A protein surface that mixes oily and charged side chains poses a double problem. A binder must shield the nonpolar groups from water, yet it must not bury the neighbouring charges without giving them partners. The largely helical site considered here, on S-adenosylmethionine decarboxylase proenzyme from Alteromonadaceae, is such a surface.

The target sequence is: MRLVSQQASVKGKHLLINLYEAKHLTSCTYIEEQLERVVRLCGATLLDINIHSFGENQGVTGVAMLAESHISIHTWPENGFAAIDVFMCGDCDPENAVAPLEAAFEAKRIEVTCIHRGTVGNSEKALK

The starting design, a 64-residue minibinder, is: NLKEEIKELIDELRELLPKKYGGNPKRAEEYISALRRMARKVENDEDLMEEALEFLERFAEMLQ

Backbone model:
């Protein structure tokens, strides 16, 4: 077993974002444009993006593949609801995605949960 | 100039956000901190600053 203490305290942040009473949940073009904008505002690098519509005036599902990880979205226009994942490594700040997404979909209520990925357990935090 | 406009909008949002979140100052502070970090991240890219300004204006309108 090799003991290495070079790990950062956190490798990445994963935001789970719930948008309620949201609008603009059926347009692949609009959703693609908004995800691309969010990627730029977070300082991430877009590798590929795929957005799929389930039909006219129906929900959309999509994934933006990033050098830093991903953003995904799934919408339920019938409920005014969107579920969004924003996962980025430590050089990016996925929290920069929250306000732009809330504004882009005009959500009246938002819930955000942040999960830290790759937390180091044997560094200076072990003394706390 | 865009940098100053962005800063002014974030300051305006700082006044609007507490009203929106029912006096939850921690939530409002988290939003403002994130917006300021974003502003620093984009401050050397004029195209990104224009994109930031656009969503900040919409966000402020939503909070009115």
């Amino acid at each position: 077993m090799r003991l290495v203490s070079q790990q950062a305290s956190v490798k990445g942040k994963h935001l789970l974002i719930n948008l309620y009473e949201a609008k603009h949940l059926t347009s692949c073009t609009y959703i693609e444009e908004q995800l691309e904008r969010v990627v730029r505002l977070c300082g991430a690098t877009l590798l590929d993006i795929n957005i799929h519509s389930f039909g006219e005036n129906q929900g959309v599902t999509g994934v933006a593949m990033l050098a830093e990880s991903h953003i995904s979205i799934h919408t339920w226009p019938e409920n005014g609801f969107a579920a969004i994942d924003v996962f980025m490594c430590g050089d990016c700040d996925p929290e920069n995605a929250v306000a732009p997404l809330e504004a882009a979909f005009e959500a009246k209520r938002i819930e955000v949960t942040c999960i830290h990925r790759g937390t180091v357990g044997n560094s200076e935090k072990a003394l706390k | 100039n865009l940098k100053e406009e962005i800063k002014e909008l974030i300051d305006e949002l700082r006044e609007l956000l507490p009203k929106k979140y029912g006096g939850n100052p921690k939530r409002a502070e988290e939003y403002i901190s994130a917006l300021r970090r974003m502003a620093r991240k984009v401050e050397n890219d004029e195209d990104l600053m224009e994109e930031a300004l656009e969503f900040l204006e919409r966000f402020a309108e939503m909070l009115q």

All structures and binding outcomes here come from computed predictions of the interface, and none is measured.

The binder meets the target mainly through its second and third helices. Binder residues Y31, M38, F55 and F59 lie across a nonpolar patch formed by target L41, V98, A99 and P100. Around it, binder Y21 and Y31 hydrogen-bond to target E102, binder R37 pairs with target D93 and E95, and binder E51 pairs with target R40. Each mutant carries one mutation in the binder and is compared with the reference, the best design so far, which is initially the starting design.

In silico, the affinity of the F55I mutant is on par with the reference. In helix 3, the phenylalanine rests against target L41, A99 and P100. Isoleucine keeps L41 and P100 but touches target R37 instead of A99. Binder F59 also loses A99, while binder E51 gains a salt bridge to target R37. A smaller hydrocarbon apparently covers the patch adequately, but without an advantage it is not adopted.

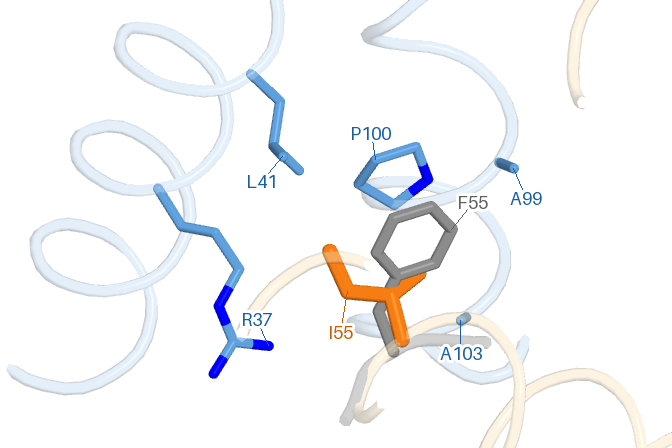
F55I beside target R37, L41, A99 and P100, with the old side chain in gray, the new one in orange and target residues in blue. In every panel, a dashed line is a polar contact in that particular model; the discussion ignores those that don't recur across predictions.

If A34G is made, the binder is predicted to bind about equally well. The alanine methyl group in helix 2 lies against target E95, whereas glycine only grazes target N96. That small contact seems to contribute little, and the reference is unchanged.

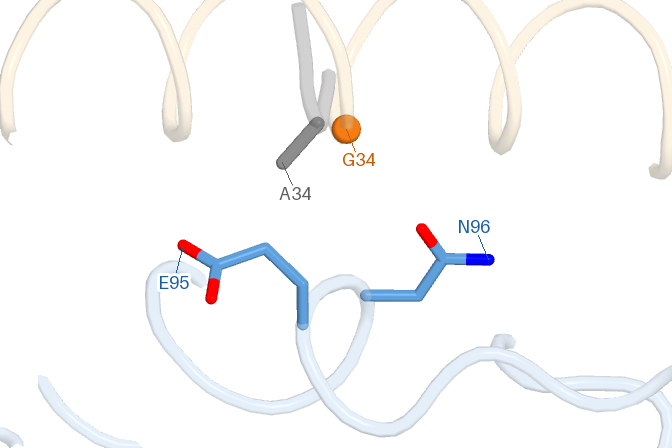
A34G with target E95 and N96.

Following Y21E, the modelled complex shows impaired binding. The helix 1 tyrosine hydrogen-bonds to target E102, and with glutamate in its place the binder cannot be positioned reliably. The likely cause is that a hydrogen-bond donor gives way to a negative charge near another negative charge.

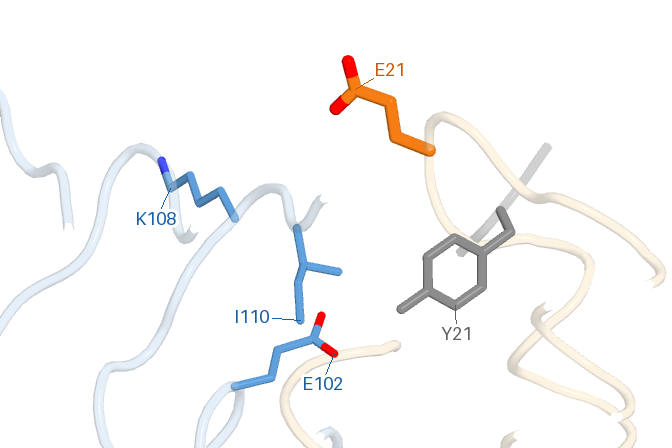
Y21E with target E102, K108 and I110.

The binder with Y31W is a far weaker predicted hit than the reference. In helix 2, the tyrosine ring covers target V98 and A99 while its hydroxyl reaches E102. The mutant has no dependable binding mode, which suggests that the broader indole ring does not fit this space.

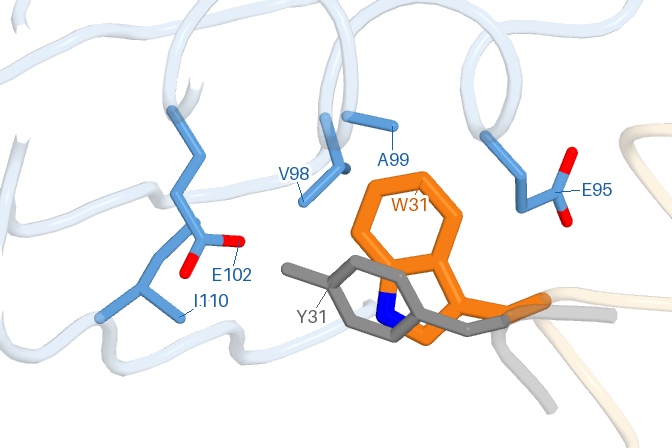
Y31W with target V98, A99 and E102.

The computed affinity of the M38R mutant falls far below that of the reference. Methionine extends from helix 2 to target L41 and N96, and the arginine mutant finds no convincing placement. Pressing a charged group against a leucine would strip it of water with little in return, a plausible source of the penalty.

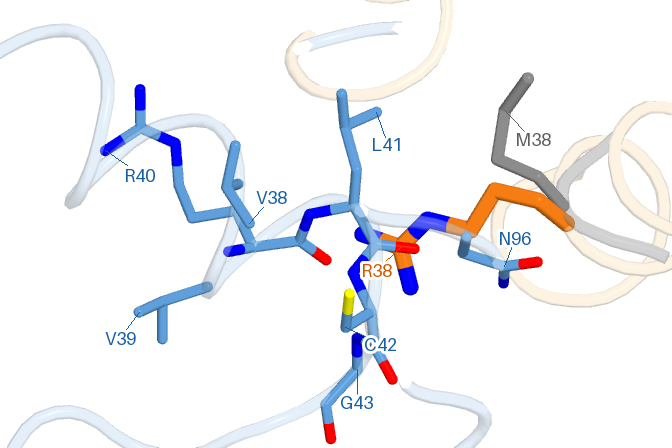
M38R, laid onto the earlier design's pose, with target L41, C42 and N96.

With R27W, the binder is expected to bind much worse. This helix 2 arginine only brushes target I110 and V112, yet its replacement leaves the position of the whole binder uncertain. Such light contacts do not explain so large a loss, although the rigid ring may be hard to accommodate where a flexible chain can bend away.

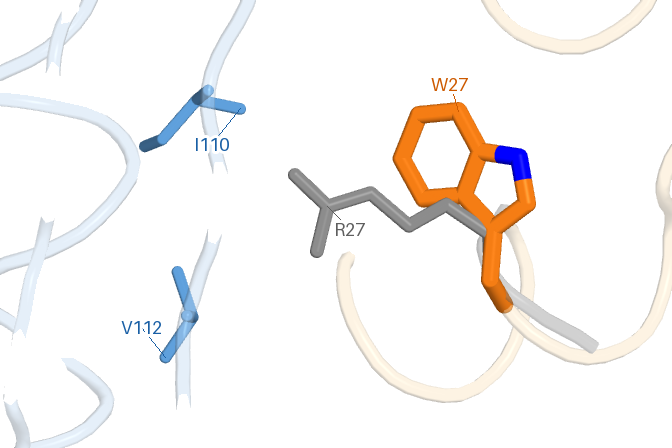
R27W, laid onto the earlier design's pose, with target I110 and V112.

After K20Q, the complex shows weaker predicted binding. The helix 1 lysine makes only glancing contact with target K108, and the glutamine mutant yields no trustworthy arrangement. Because target E102 lies nearby, the loss of positive charge may matter more than the direct contact suggests.

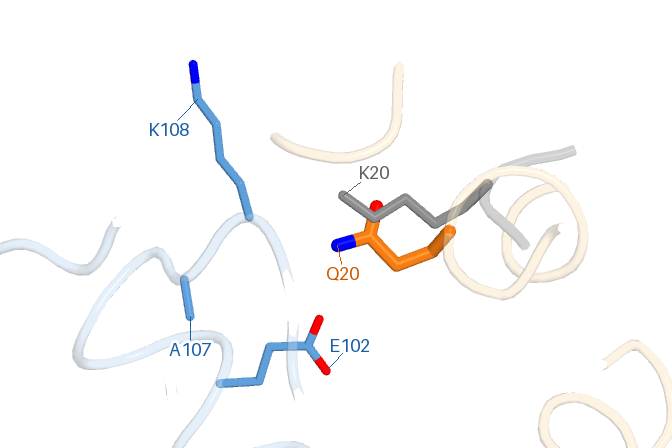
K20Q, laid onto the earlier design's pose, with target E102, A107 and K108.

The binder with Y31L is, by prediction, comparable to the reference. Leucine keeps the contact with target V98 but gives up A99 and the hydrogen bond to E102, while binder R27 settles against target V112. The hydroxyl therefore seems dispensable if a nonpolar side chain of suitable size remains. With no clear gain, tyrosine stays.

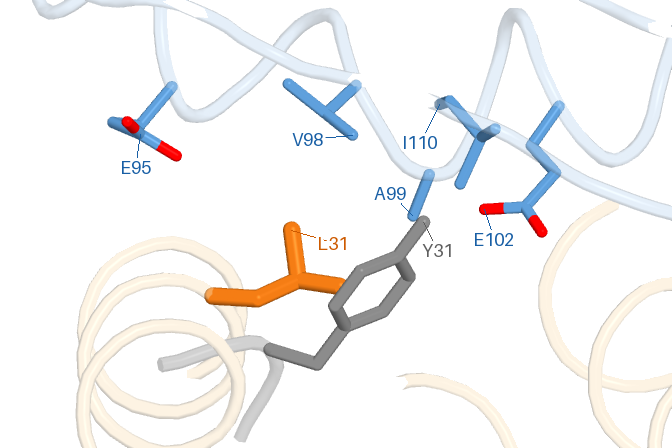
Y31L with target V98, A99 and E102.

In silico, the E51F mutant improves on the reference in affinity. The helix 3 glutamate forms a salt bridge with target R40, whereas phenylalanine lies against target R37 and P100. Elsewhere, binder K20 gains a hydrogen bond to the backbone of target K108. An exposed salt bridge competes with water and is often worth little, so covering proline and the hydrocarbon stem of an arginine may be the better exchange. This mutant becomes the reference.

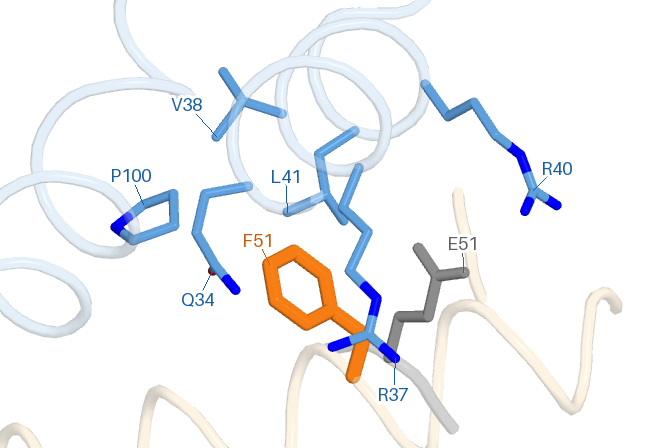
E51F with target R37, R40 and P100.

If F55E is made in this new reference, the binder is predicted to bind far worse. The ring that covers target L41, A99 and P100 is replaced by a carboxylate, and no reliable complex emerges. Together with the tolerated isoleucine, this implies that position 55 needs nonpolar character more than it needs aromaticity.

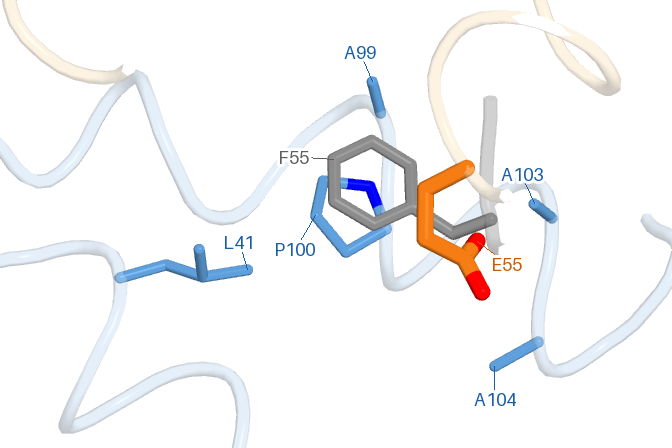
F55E with target L41, A99 and P100.

Following Y31W, now in the E51F background, the modelled complex shows impaired binding. Tryptophan holds no consistent contact where tyrosine engages target V98, A99 and E102, and the binder shifts. Binder K20 loses its hydrogen bond to the target K108 backbone, binder E54 its salt bridge to target R37, and binder R58 its hydrogen bond to target Y30. A poor fit at one position can apparently disturb distant parts of the interface.

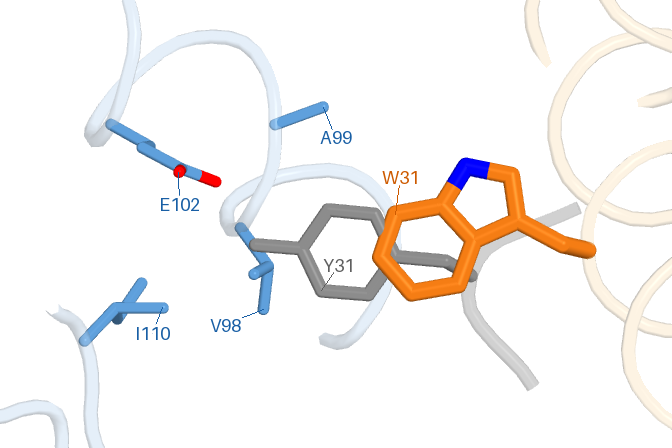
Y31W with target V98, A99, E102 and I110.

The binder with D45K is a much weaker predicted hit than the reference. The aspartate, in the loop between helices 2 and 3, forms a salt bridge with target R40, and the lysine mutant cannot be placed with confidence. Charge reversal probably turns attraction into repulsion. Unlike E51F, it also offers no new nonpolar contact in compensation.

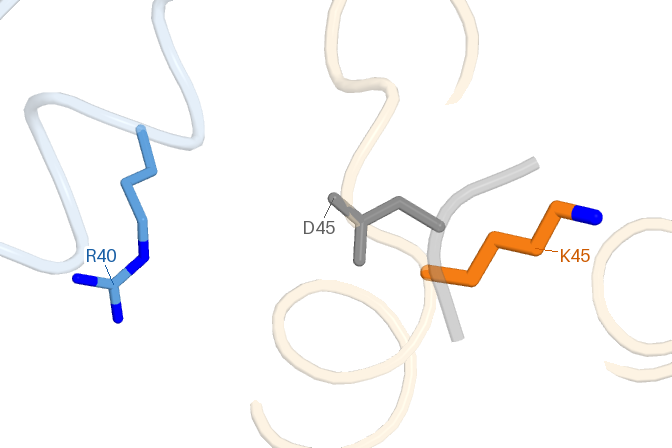
D45K with target R40.

The computed affinity of the A34N mutant exceeds that of the reference. Asparagine gives up alanine's contact with target E95 and only skims N96, while binder F51 gains contact with target V38. The local contacts hardly account for the improvement, which may reflect a subtle change in how the binder sits. A34N is carried forward alongside E51F.

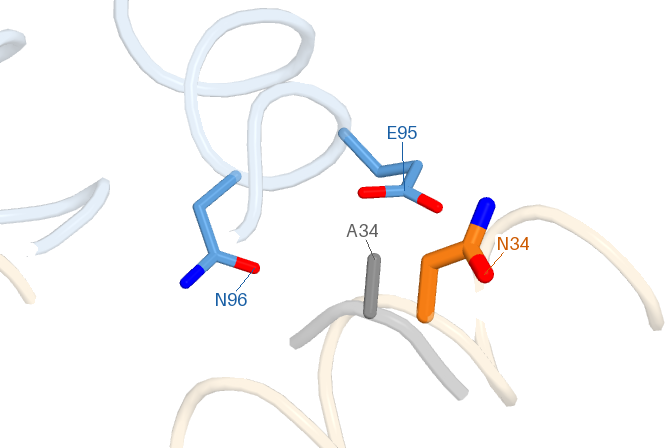
A34N with target E95 and N96.

With Y31H, the binder is expected to bind worse. Histidine maintains none of the tyrosine's contacts with target V98, A99 and E102. Since leucine is tolerated and tryptophan is not, an aromatic ring is evidently not enough. The position seems to need moderate size and a largely nonpolar surface, and imidazole is probably too polar.

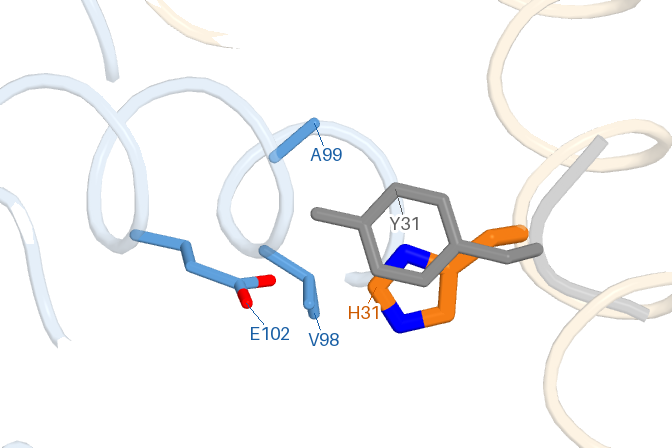
Y31H with target V98, A99 and E102.

After K20L, the complex shows severely impaired binding in the prediction. In the current reference, the lysine forms a salt bridge with target E102 as well as the hydrogen bond to the target K108 backbone. Leucine can supply neither, and the binding mode becomes uncertain. As with glutamine earlier, the result points to a need for the positive amino group.

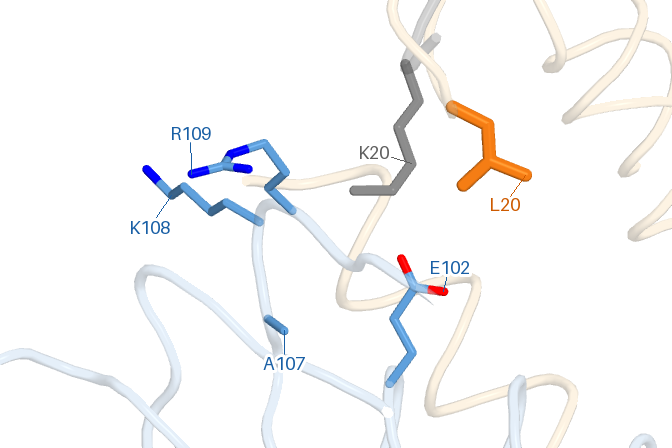
K20L, laid onto the earlier design's pose, with target E102, A107 and K108.

The binder with M38I is a stronger predicted hit than the reference. Isoleucine touches the same target residues as methionine, L41 and N96, but its surroundings change. Binder N34 now hydrogen-bonds to target N96, binder K41 lies against target L41, and binder D47 pairs with target R37. The compact side chain may let its neighbours approach more closely while preserving the nonpolar character that arginine lacks. M38I joins the reference.

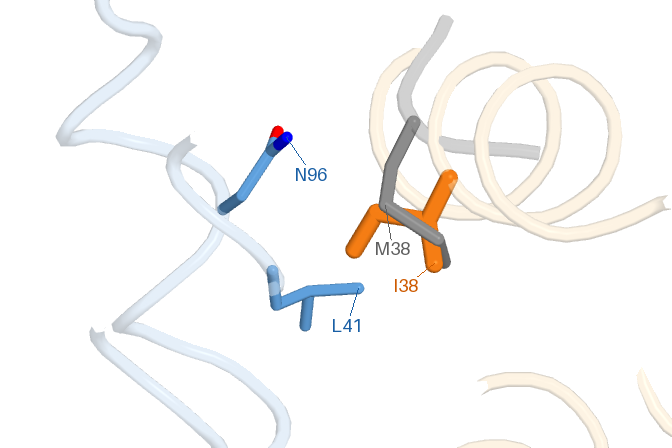
M38I with target L41 and N96.

In silico, the affinity of the E30F mutant rises above that of the reference. This helix 2 glutamate has no persistent target contact, whereas phenylalanine rests against target E95 and V98. The hydrogen bond from binder Y21 to target E102 also reappears. The mutation plausibly helps both by extending nonpolar coverage and by removing a negative charge near target E95, and it is retained.

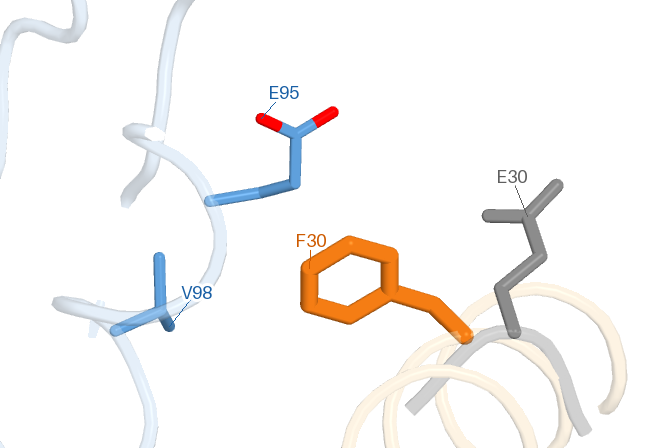
E30F with target E95 and V98.

If R58A is made, the binder is predicted to bind worse. The helix 3 arginine hydrogen-bonds to target Y30 and lies along target A103 and E106. Alanine keeps only a faint touch with A103, and binder D47 loses a salt bridge to target R40. Arginine's reach and polar tip both seem useful here, although this mutant cannot separate their contributions.

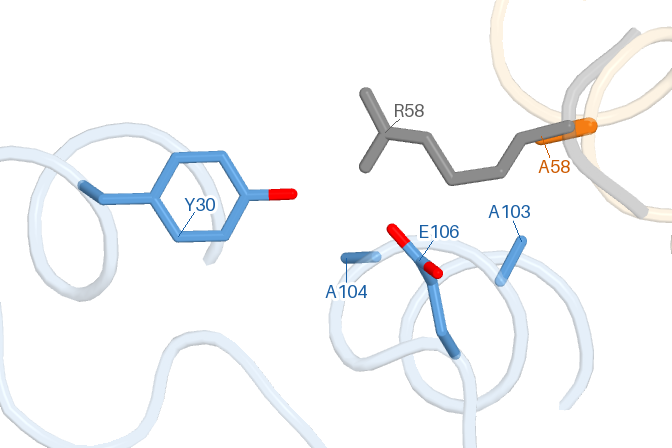
R58A with target Y30, A103 and E106.

The best design overall therefore combines E30F, A34N, M38I and E51F. Its predicted binding is far better than that of the starting design, and its interface is modelled with confidence.

Its sequence is: NLKEEIKELIDELRELLPKKYGGNPKRAEFYISNLRRIARKVENDEDLMEFALEFLERFAEMLQ

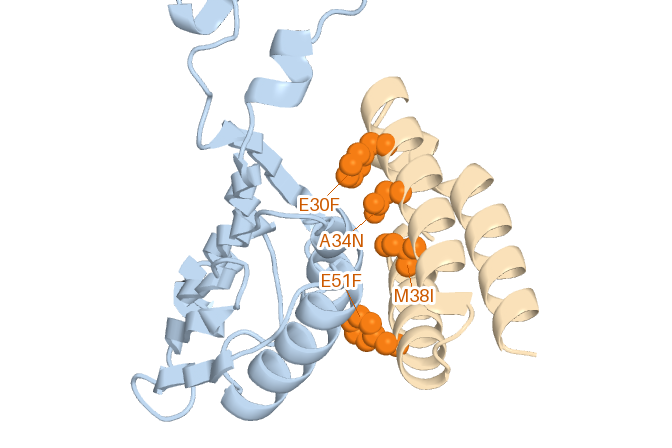
The whole final complex, with the target in pale blue, the binder in pale orange and the side chains that differ from the start as orange spheres.

For this target, the predictions favor a nonpolar centre that extends outward. Binder positions 38 and 55 cover target L41 and its neighbours, with isoleucine preferred at 38 and either phenylalanine or isoleucine serving at 55. Phenylalanines at binder positions 30 and 51 carry the coverage to target V98 and P100. Binder position 31 suits tyrosine or leucine. Binder L48, F59 and M62 also contact the target, but their requirements are untested.

Around this centre, the predictions favor matched polar partners. Binder K20 and Y21 engage target E102, binder D45 pairs with target R40, and binder R58 reaches target Y30. Asparagine is preferred at binder position 34, beside target N96. The changes to avoid are a charged side chain at 38 or 55, tryptophan at 27 or 31, histidine at 31, loss of the positive charge at 20, truncation at 58, and any charge that faces its like on the target, as glutamate would at 21 and lysine at 45.